The target is a TraB/GumN family protein from Eubacteriales.

Target sequence: MIFIFIFISKSNSKNTAQGFYWEAKKDNKSIYLIGTIHVSKKEVNFLNDNLKYILDNTQALATETNSKDMDPEFLKSIDSKKFLTKGELKDFLTDEEKNQLDEILKYFNLEYSDVSNLSIFGLNSLILQEIDSIDELDDEGLDMYLENQYKRADKDTVSLETLYDTEGLIKELLGGTKFLNIKDIKDEINNRKIFIDEFKDGNELFFENNFKNGIKEVDAETYNLSIKDRNKNMANKINSLFKENKNYAVAIGIGHFVGDDSVLSYLENLGYRITKLDK

Starting minibinder: MSEVQGMSSKQLAQMAVNYLSQIKELKKEDTPEAREKIIKIAIVVAMLSQMVIARSARYDPERAEFGEKILDALLNLLSDDEKEELQEKLSELF

A model of the two together, with the target as the first chain:
């Protein structure tokens, strides 16, 4: 049993993800930066030499989402039994979207009764969960892997975002209100597989190009709120964590480390020297 | 893919609770600016709660129930006027 685990844990297997790792150095002290993905394939091993080094040399993890325990006092139950949705899902669909819904339900082996009480937003959320449950895919990406590792090691986790930028979050959530047809769903499944493979290979150019293509039609206000201001605020928070008397690993989505207004760019403006981690 | 759309139902629930606590703090202020923020944050909590419920219903019923409790707590924090405005804005979105 032990020798089987030792063999399986070797970092040089073809299923070991290369990923994206940087060191941000200032005043002879370092903070470590990890580009993450939210989904993976079941065969992917995230534990490489870079990640092992970071796990061994940090006492806390900073992520973009809040990972603190929930305060049960806010969850005092009252008798509110209804979602704020008026009518049935089909009431909000065009005739073409109703036809597409039938294809979607067949594809996932669902009945209309499984979705009839959902808004389009709720339907899309359910569909994304069904995509995550496909046998080949795993809904535990590198971000969740890291949270679990630091929790198991009894190390602290903190959030880089204070949850005060509601305008950007609302704009992001509004993207989930558009009906997804069966082609959109199949494209999302394929795109997740491509993202995972390119992440495994450490293909920076792919993620740079994907970012550039994704922002081509984004207006200036949305870009400032959803990308530029968020990245700047996260870099400022990283800088404040750097001043604390512990070494942090910072794990945020790979998209925050690409483009002209990346977290890396803002950290350089704050005086950090950024280099790729190579252990 | 949208970063929030890719989050787990656990992460979404944690975000919703944290935003709910911001509403509680803002309710201590009695200003038009605080009320405007409350409505925007309430939209976020309602949408996150729906995501938690929809994503969890089949695979984690306890978390789906938790998402319902988050929505209950939101509605308890809001005045009748704030509930009406929230419902109107959600109807425009859904």
């Amino acid at each position: 049993m032990i020798f089987i685990f030792i063999f399986i844990s070797k970092s040089n297997s073809k299923n070991t993800a290369q990923g994206f790792y940087w060191e941000a150095k200032k005043d002879n002290k370092s903070i470590y930066l990890i580009g993450t993905i939210h989904v993976s394939k079941k065969e992917v091993n995230f534990l490489n030499d870079n990640l092992k080094y970071i796990l061994d040399n940090t006492q806390a993890l900073a992520t973009e989402t809040n990972s603190k325990d929930m305060d049960p006092e806010f969850l005092k139950s009252i008798d509110s039994k209804k979602f704020l949705t008026k009518g049935e899902l089909k009431d909000f669909l065009t005739d073409e979207e109703k036809n597409q819904l039938d294809e979607i339900l067949k594809y996932f082996n669902l009945e209309y009764s499984d979705v009839s009480n959902l808004s389009i937003f709720g339907l899309n959320s359910l569909i994304l969960q069904e995509i995550d449950s496909i046998d080949e895919l795993d809904d535990e990406g590198l971000d969740m892997y890291l949270e679990n590792q630091y929790k198991r090691a009894d190390k602290d986790t903190v959030s880089l975002e204070t949850l005060y930028d509601t305008e950007g979050l609302i704009k992001e959530l509004l993207g989930g209100t558009k009906f997804l047809n069966i082609k959109d769903i199949k494209d999302e499944i394929n795109n997740r597989k491509i993202f995972i493979d390119e992440f495994k290979d450490g293909n920076e150019l792919f993620f740079e190009n994907n970012f550039k293509n994704g922002i081509k039609e984004v207006d200036a206000e949305t870009y400032n709120l959803s990308i530029k201001d968020r990245n700047k605020n996260m870099a400022n928070k990283i800088n404040s964590l750097f001043k604390e008397n512990k070494n942090y690993a910072v794990a945020i989505g790979i998209g925050h480390f690409v483009g002209d207004d990346s977290v890396l760019s803002y950290l350089e403006n704050l005086g950090y020297r950024i280099t790729k981690l190579d252990k | 893919m949208s970063e929030v759309q890719g989050m787990s139902s656990k992460q979404l629930a944690q975000m919703a609770v944290n935003y709910l606590s911001q509403i509680k703090e803002l309710k201590k202020e009695d200003t038009p600016e605080a009320r405007e923020k409350i409505i925007k944050i309430a939209i976020v909590v309602a949408m996150l709660s729906q995501m938690v419920i929809a994503r969890s219903a089949r695979y984690d019923p306890e978390r789906a129930e938790f998402g319902e409790k988050i929505l209950d707590a939101l509605l308890n924090l809001l005045s009748d006027d704030e509930k009406e405005e929230l419902q109107e804005k959600l109807s425009e979105l859904f």

Every structure and every verdict on binding here comes from computation, not from experiment.

Round 1 makes the replacement Y59→L in the binder's second helix and is predicted to be deleterious. The tyrosine lies against target Q129, E130 and S133 and hydrogen-bonds to E130, whereas leucine reaches only Q129. Binder Q50 also loses a hydrogen bond to the backbone of target G122. This polar patch probably suits the reach and hydroxyl of tyrosine. The starting design remains the reference, the best so far, on which the next round builds.

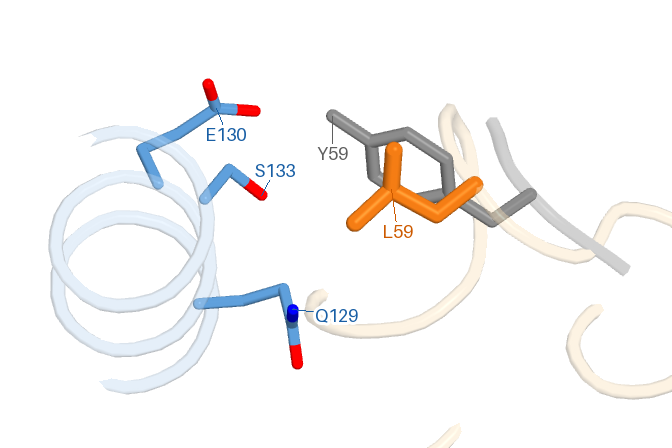
Y59→L beside target Q129, E130 and S133, with the old side chain in gray, the new one in orange and target residues in blue. These views use one predicted model apiece and draw its polar contacts as dashes; a bond that most other predictions lack is treated as absent in the text.

Round 2, F66→W in the third helix, ranks lower than the reference. Phenylalanine touches both M70 and L75 of the target, but tryptophan keeps only M70, and the bond from binder Q50 to target G122 is again lost. The larger ring may fit this hydrophobic spot less well.

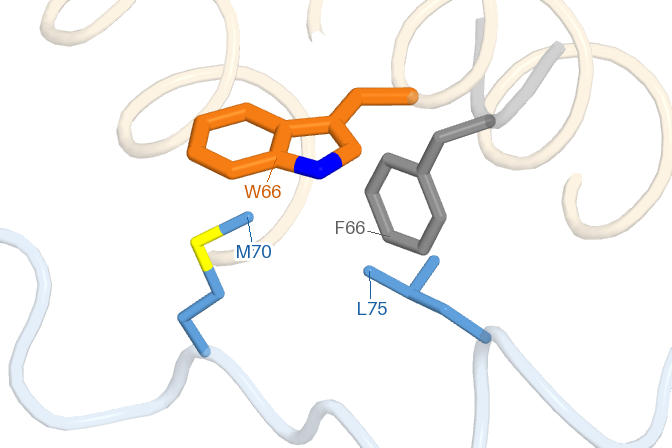
F66→W with target M70 and L75.

With M15→Q in the first helix, round 3 is predicted to bind far more weakly. Methionine rests on target L169, while glutamine only grazes T65 and N66. The binder shifts on the target, and its Q50 loses the same backbone bond. The two side chains are similar in length, so the likely problem is a polar amide where a hydrophobic group helps seat the helix.

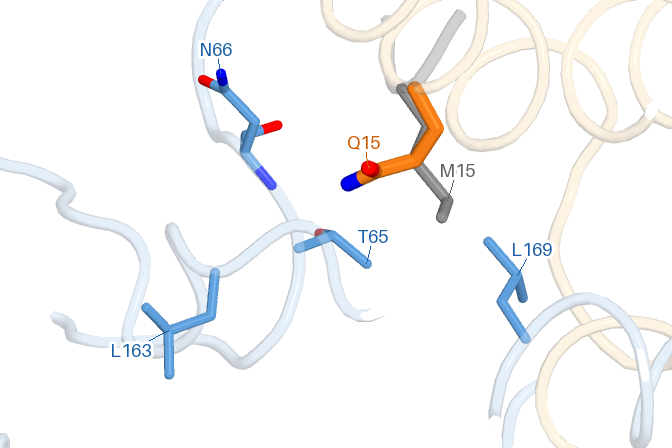
M15→Q among target T65, N66, L163 and L169.

Round 4 introduces Q5→M in the N-terminal loop and is predicted to be beneficial. Glutamine contacts only target L128; methionine keeps that contact and adds F121 and G176. A flexible, nonpolar side chain plausibly covers this hydrophobic surface better. Elsewhere, binder R55 gains a hydrogen bond to target Q129, and binder M15 loses touch with target L169. This design becomes the reference.

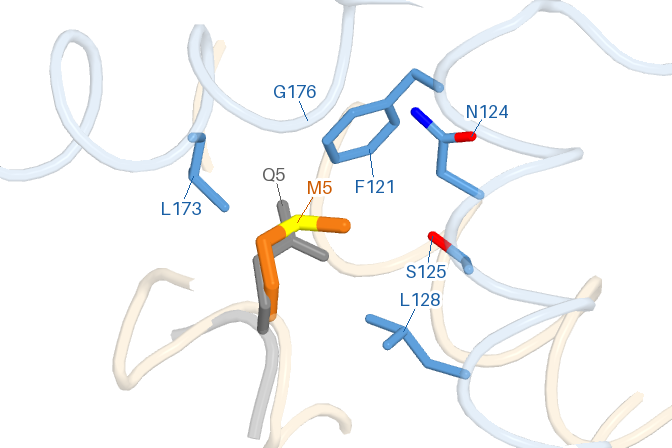
Q5→M with target residues including F121, L128, L173 and G176.

Round 5 combines R55→T and Y59→T in the second helix with L75→I in the third, and ranks far lower. T55 still meets target S125 and Q129 but gives up arginine's contact with L128, hydrogen bond to Q129 and salt bridge to D132. T59 has no stable partner, while I75 touches target F83 as leucine does. Losing the tyrosine may contribute, as round 1 suggests, but the three effects cannot be separated.

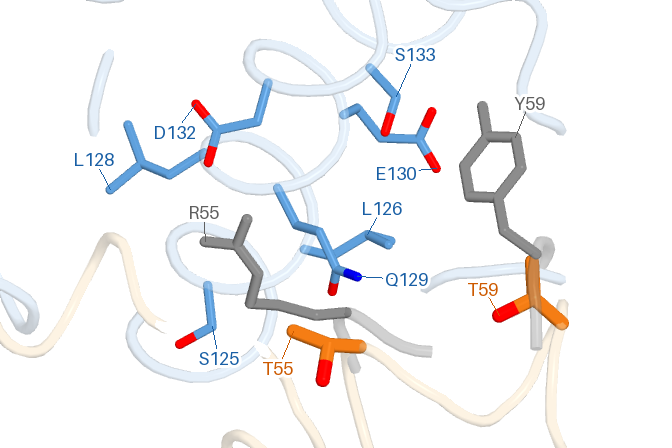
R55→T and Y59→T facing target S125, Q129, E130, D132 and S133.

In round 6, M47→L and R58→L in the second helix, together with D72→Y in the third, are predicted to be strongly deleterious. In the reference, M47 lies against target F121 and L173, R58 forms a salt bridge with target E130, and D72 hydrogen-bonds to target S80. The variant cannot be placed reliably on the target, so there are no new contacts to explain the result.

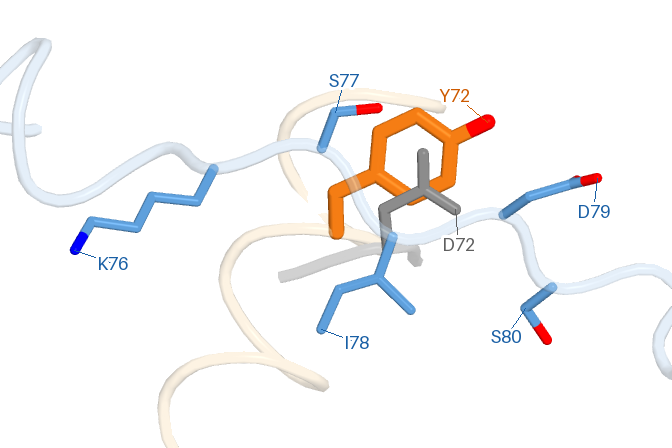
D72→Y by the target stretch from K76 to S80.

Round 7 brings together R55→K, D72→S and, at the C-terminus, F94→L, and is predicted to bind more tightly. S72 trades aspartate's bond to target S80 for hydrogen bonds to the backbone of K76 and I78, perhaps because a small hydroxyl can approach that loop closely. K55 retains target S125 and Q129 without the D132 salt bridge, and L94 keeps target F121 but drops S119 and T177. No single replacement can take the credit, and all three pass into the reference.

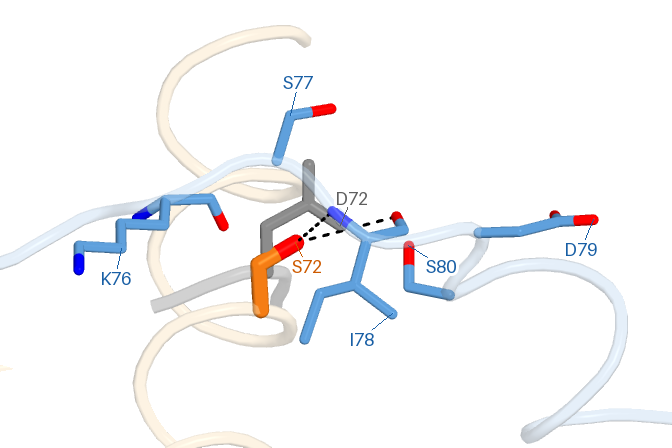
D72→S with target K76, S77, I78, D79 and S80.

I41→H, in the second helix, ranks higher in round 8. Its own contacts do not explain why: isoleucine only brushes target L163 and T166, and histidine only T166. The effect may be indirect, since binder V4 and M15 now touch target Y164 and binder Y19 hydrogen-bonds to its backbone. Binder E3 also escapes the like charge of target E172, although V4 loses target L173 and Y19 loses target T166. H41 joins the reference.

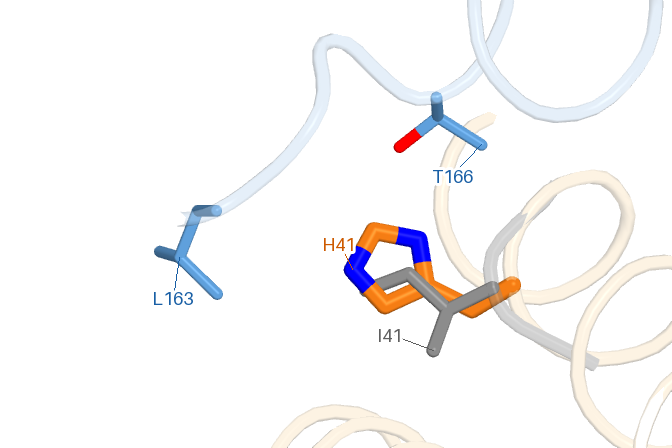
I41→H near target L163 and T166.

Round 9, K69→R in the third helix, is predicted to be neutral. Lysine leans on target L75, whereas arginine skims D71, P72 and L75, and binder L20 and A73 lose contact with target F74. The charge is conserved, and arginine appears to find no firm new partner. The reference keeps K69.

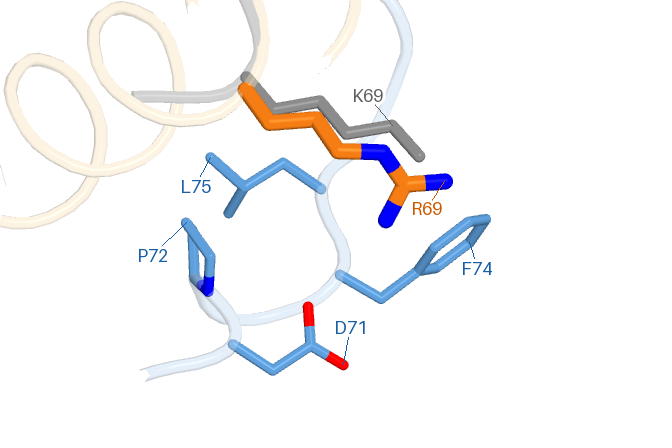
K69→R alongside target D71, P72, F74 and L75.

Round 10 tests S72→A and ranks about level with the reference. Alanine touches target I78 but cannot make serine's hydrogen bonds to the K76 and I78 backbone. Those bonds therefore seem dispensable, which cautions against crediting them for round 7. S72 stays.

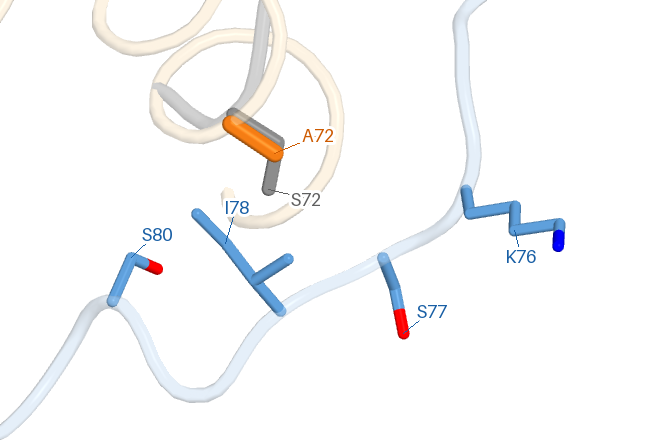
S72→A with target K76, S77, I78 and S80.

With M47→V, round 11 is predicted to bind more weakly. Valine still meets target F121 and L173, but nearby, binder L48 loses target L173 and binder Q50 loses target F121. The short, branched side chain may fill this hydrophobic patch less fully, and new contacts elsewhere with target Y164 and T166 apparently do not compensate. M47 is retained.

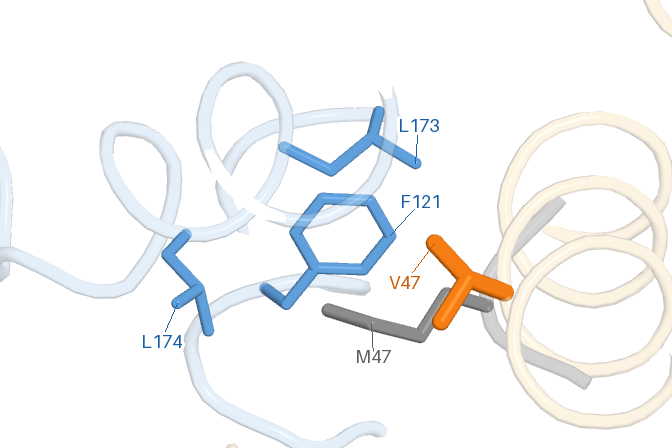
M47→V against target F121, L173 and L174.

In round 12, Q50→F in the second helix is predicted to be neutral. Glutamine touches target L84, F121 and G122 and hydrogen-bonds to S119 and the G122 backbone; phenylalanine contacts only F121. Nonpolar contact may offset the missing bonds, and the result suggests that losing the G122 bond does not alone explain rounds 1 to 3. The reference is unchanged.

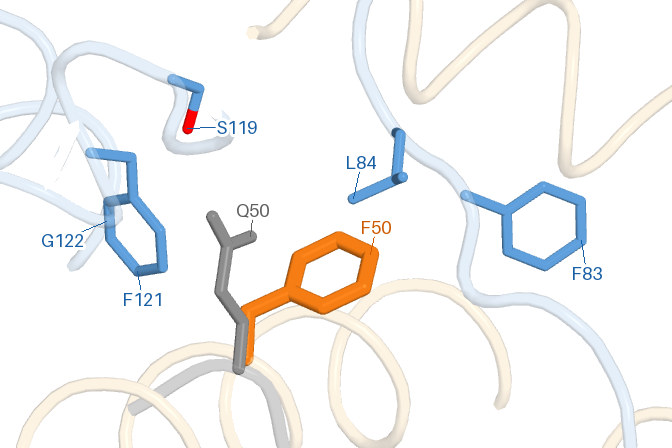
Q50→F among target F83, L84, S119, F121 and G122.

Round 13 joins Q11→E and L20→M in the first helix with K55→W, and ranks far lower. Where binder Q11 hydrogen-bonds to target D143, E11 sets a negative charge beside that aspartate. M20 preserves the contact with target F74, and W55 hydrogen-bonds to target Q129 and reaches D139 while leaving S125. Charge repulsion is a plausible cause, though the tryptophan's bulk could also matter. None of the three is kept.

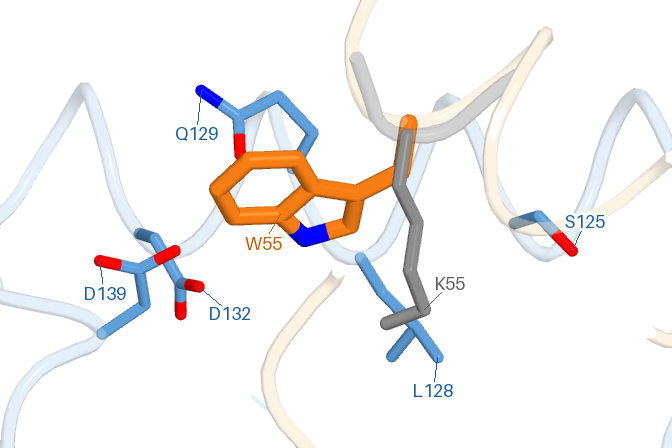
K55→W with target S125, L128, Q129, D132 and D139.

Round 14 makes E3→R in the N-terminal loop plus V44→I and Q50→R in the second helix, and is predicted to bind far more weakly. Binder E3 forms a salt bridge with target R230; R3 pairs with target E172 instead and brings a like charge near R230. I44 keeps target L169 and I170 and adds T166, while R50 loses glutamine's hydrogen bonds and only grazes target F83 and L84. Either arginine could be costly, but no replacement is tested alone. The reference stands.

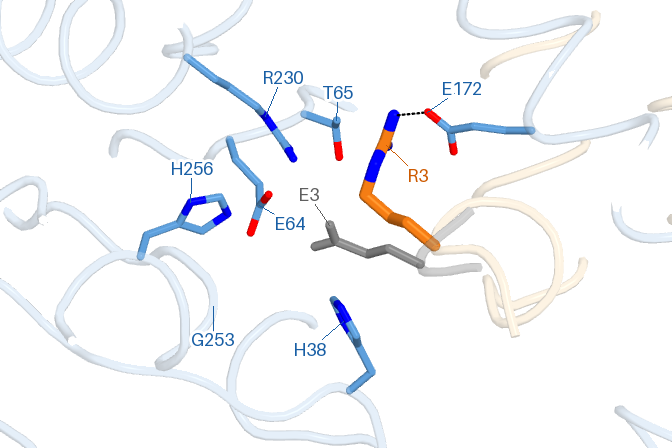
E3→R with target residues including E64, E172, R230 and H256.

The best design overall is that of round 8, carrying Q5→M, I41→H, R55→K, D72→S and F94→L. It ranks far higher than the start, and its interface is predicted with confidence.

Final sequence: MSEVMGMSSKQLAQMAVNYLSQIKELKKEDTPEAREKIIKHAIVVAMLSQMVIAKSARYDPERAEFGEKILSALLNLLSDDEKEELQEKLSELL

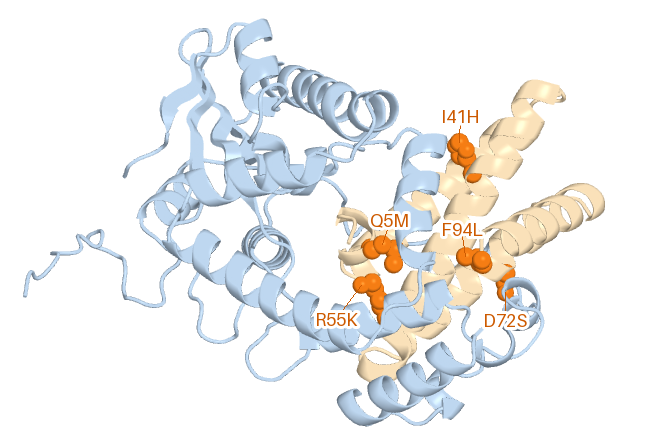
The whole final complex, with the target in pale blue, the binder in pale orange and side chains that differ from the start as orange spheres.

Against this target, the predictions favor long, flexible nonpolar side chains on its hydrophobic surface: binder M5 and M47 around target F121 and L173, and binder M15 by target Y164 and L169. They prefer phenylalanine at binder position 66, spanning target M70 and L75, and tyrosine at 59, bonding to target E130. Histidine at binder position 41 is favored for unclear reasons, and K55, S72 and L94 are supported only as a set. There is latitude in the binder for serine or alanine at 72, lysine or arginine at 69, and glutamine or phenylalanine at 50.

The predictions disfavor glutamine at binder position 15, valine at 47, leucine at 59 and tryptophan at 66. Less certainly, since the evidence comes from combined replacements, they also argue against a negative charge beside target D143 and a positive one beside target R230.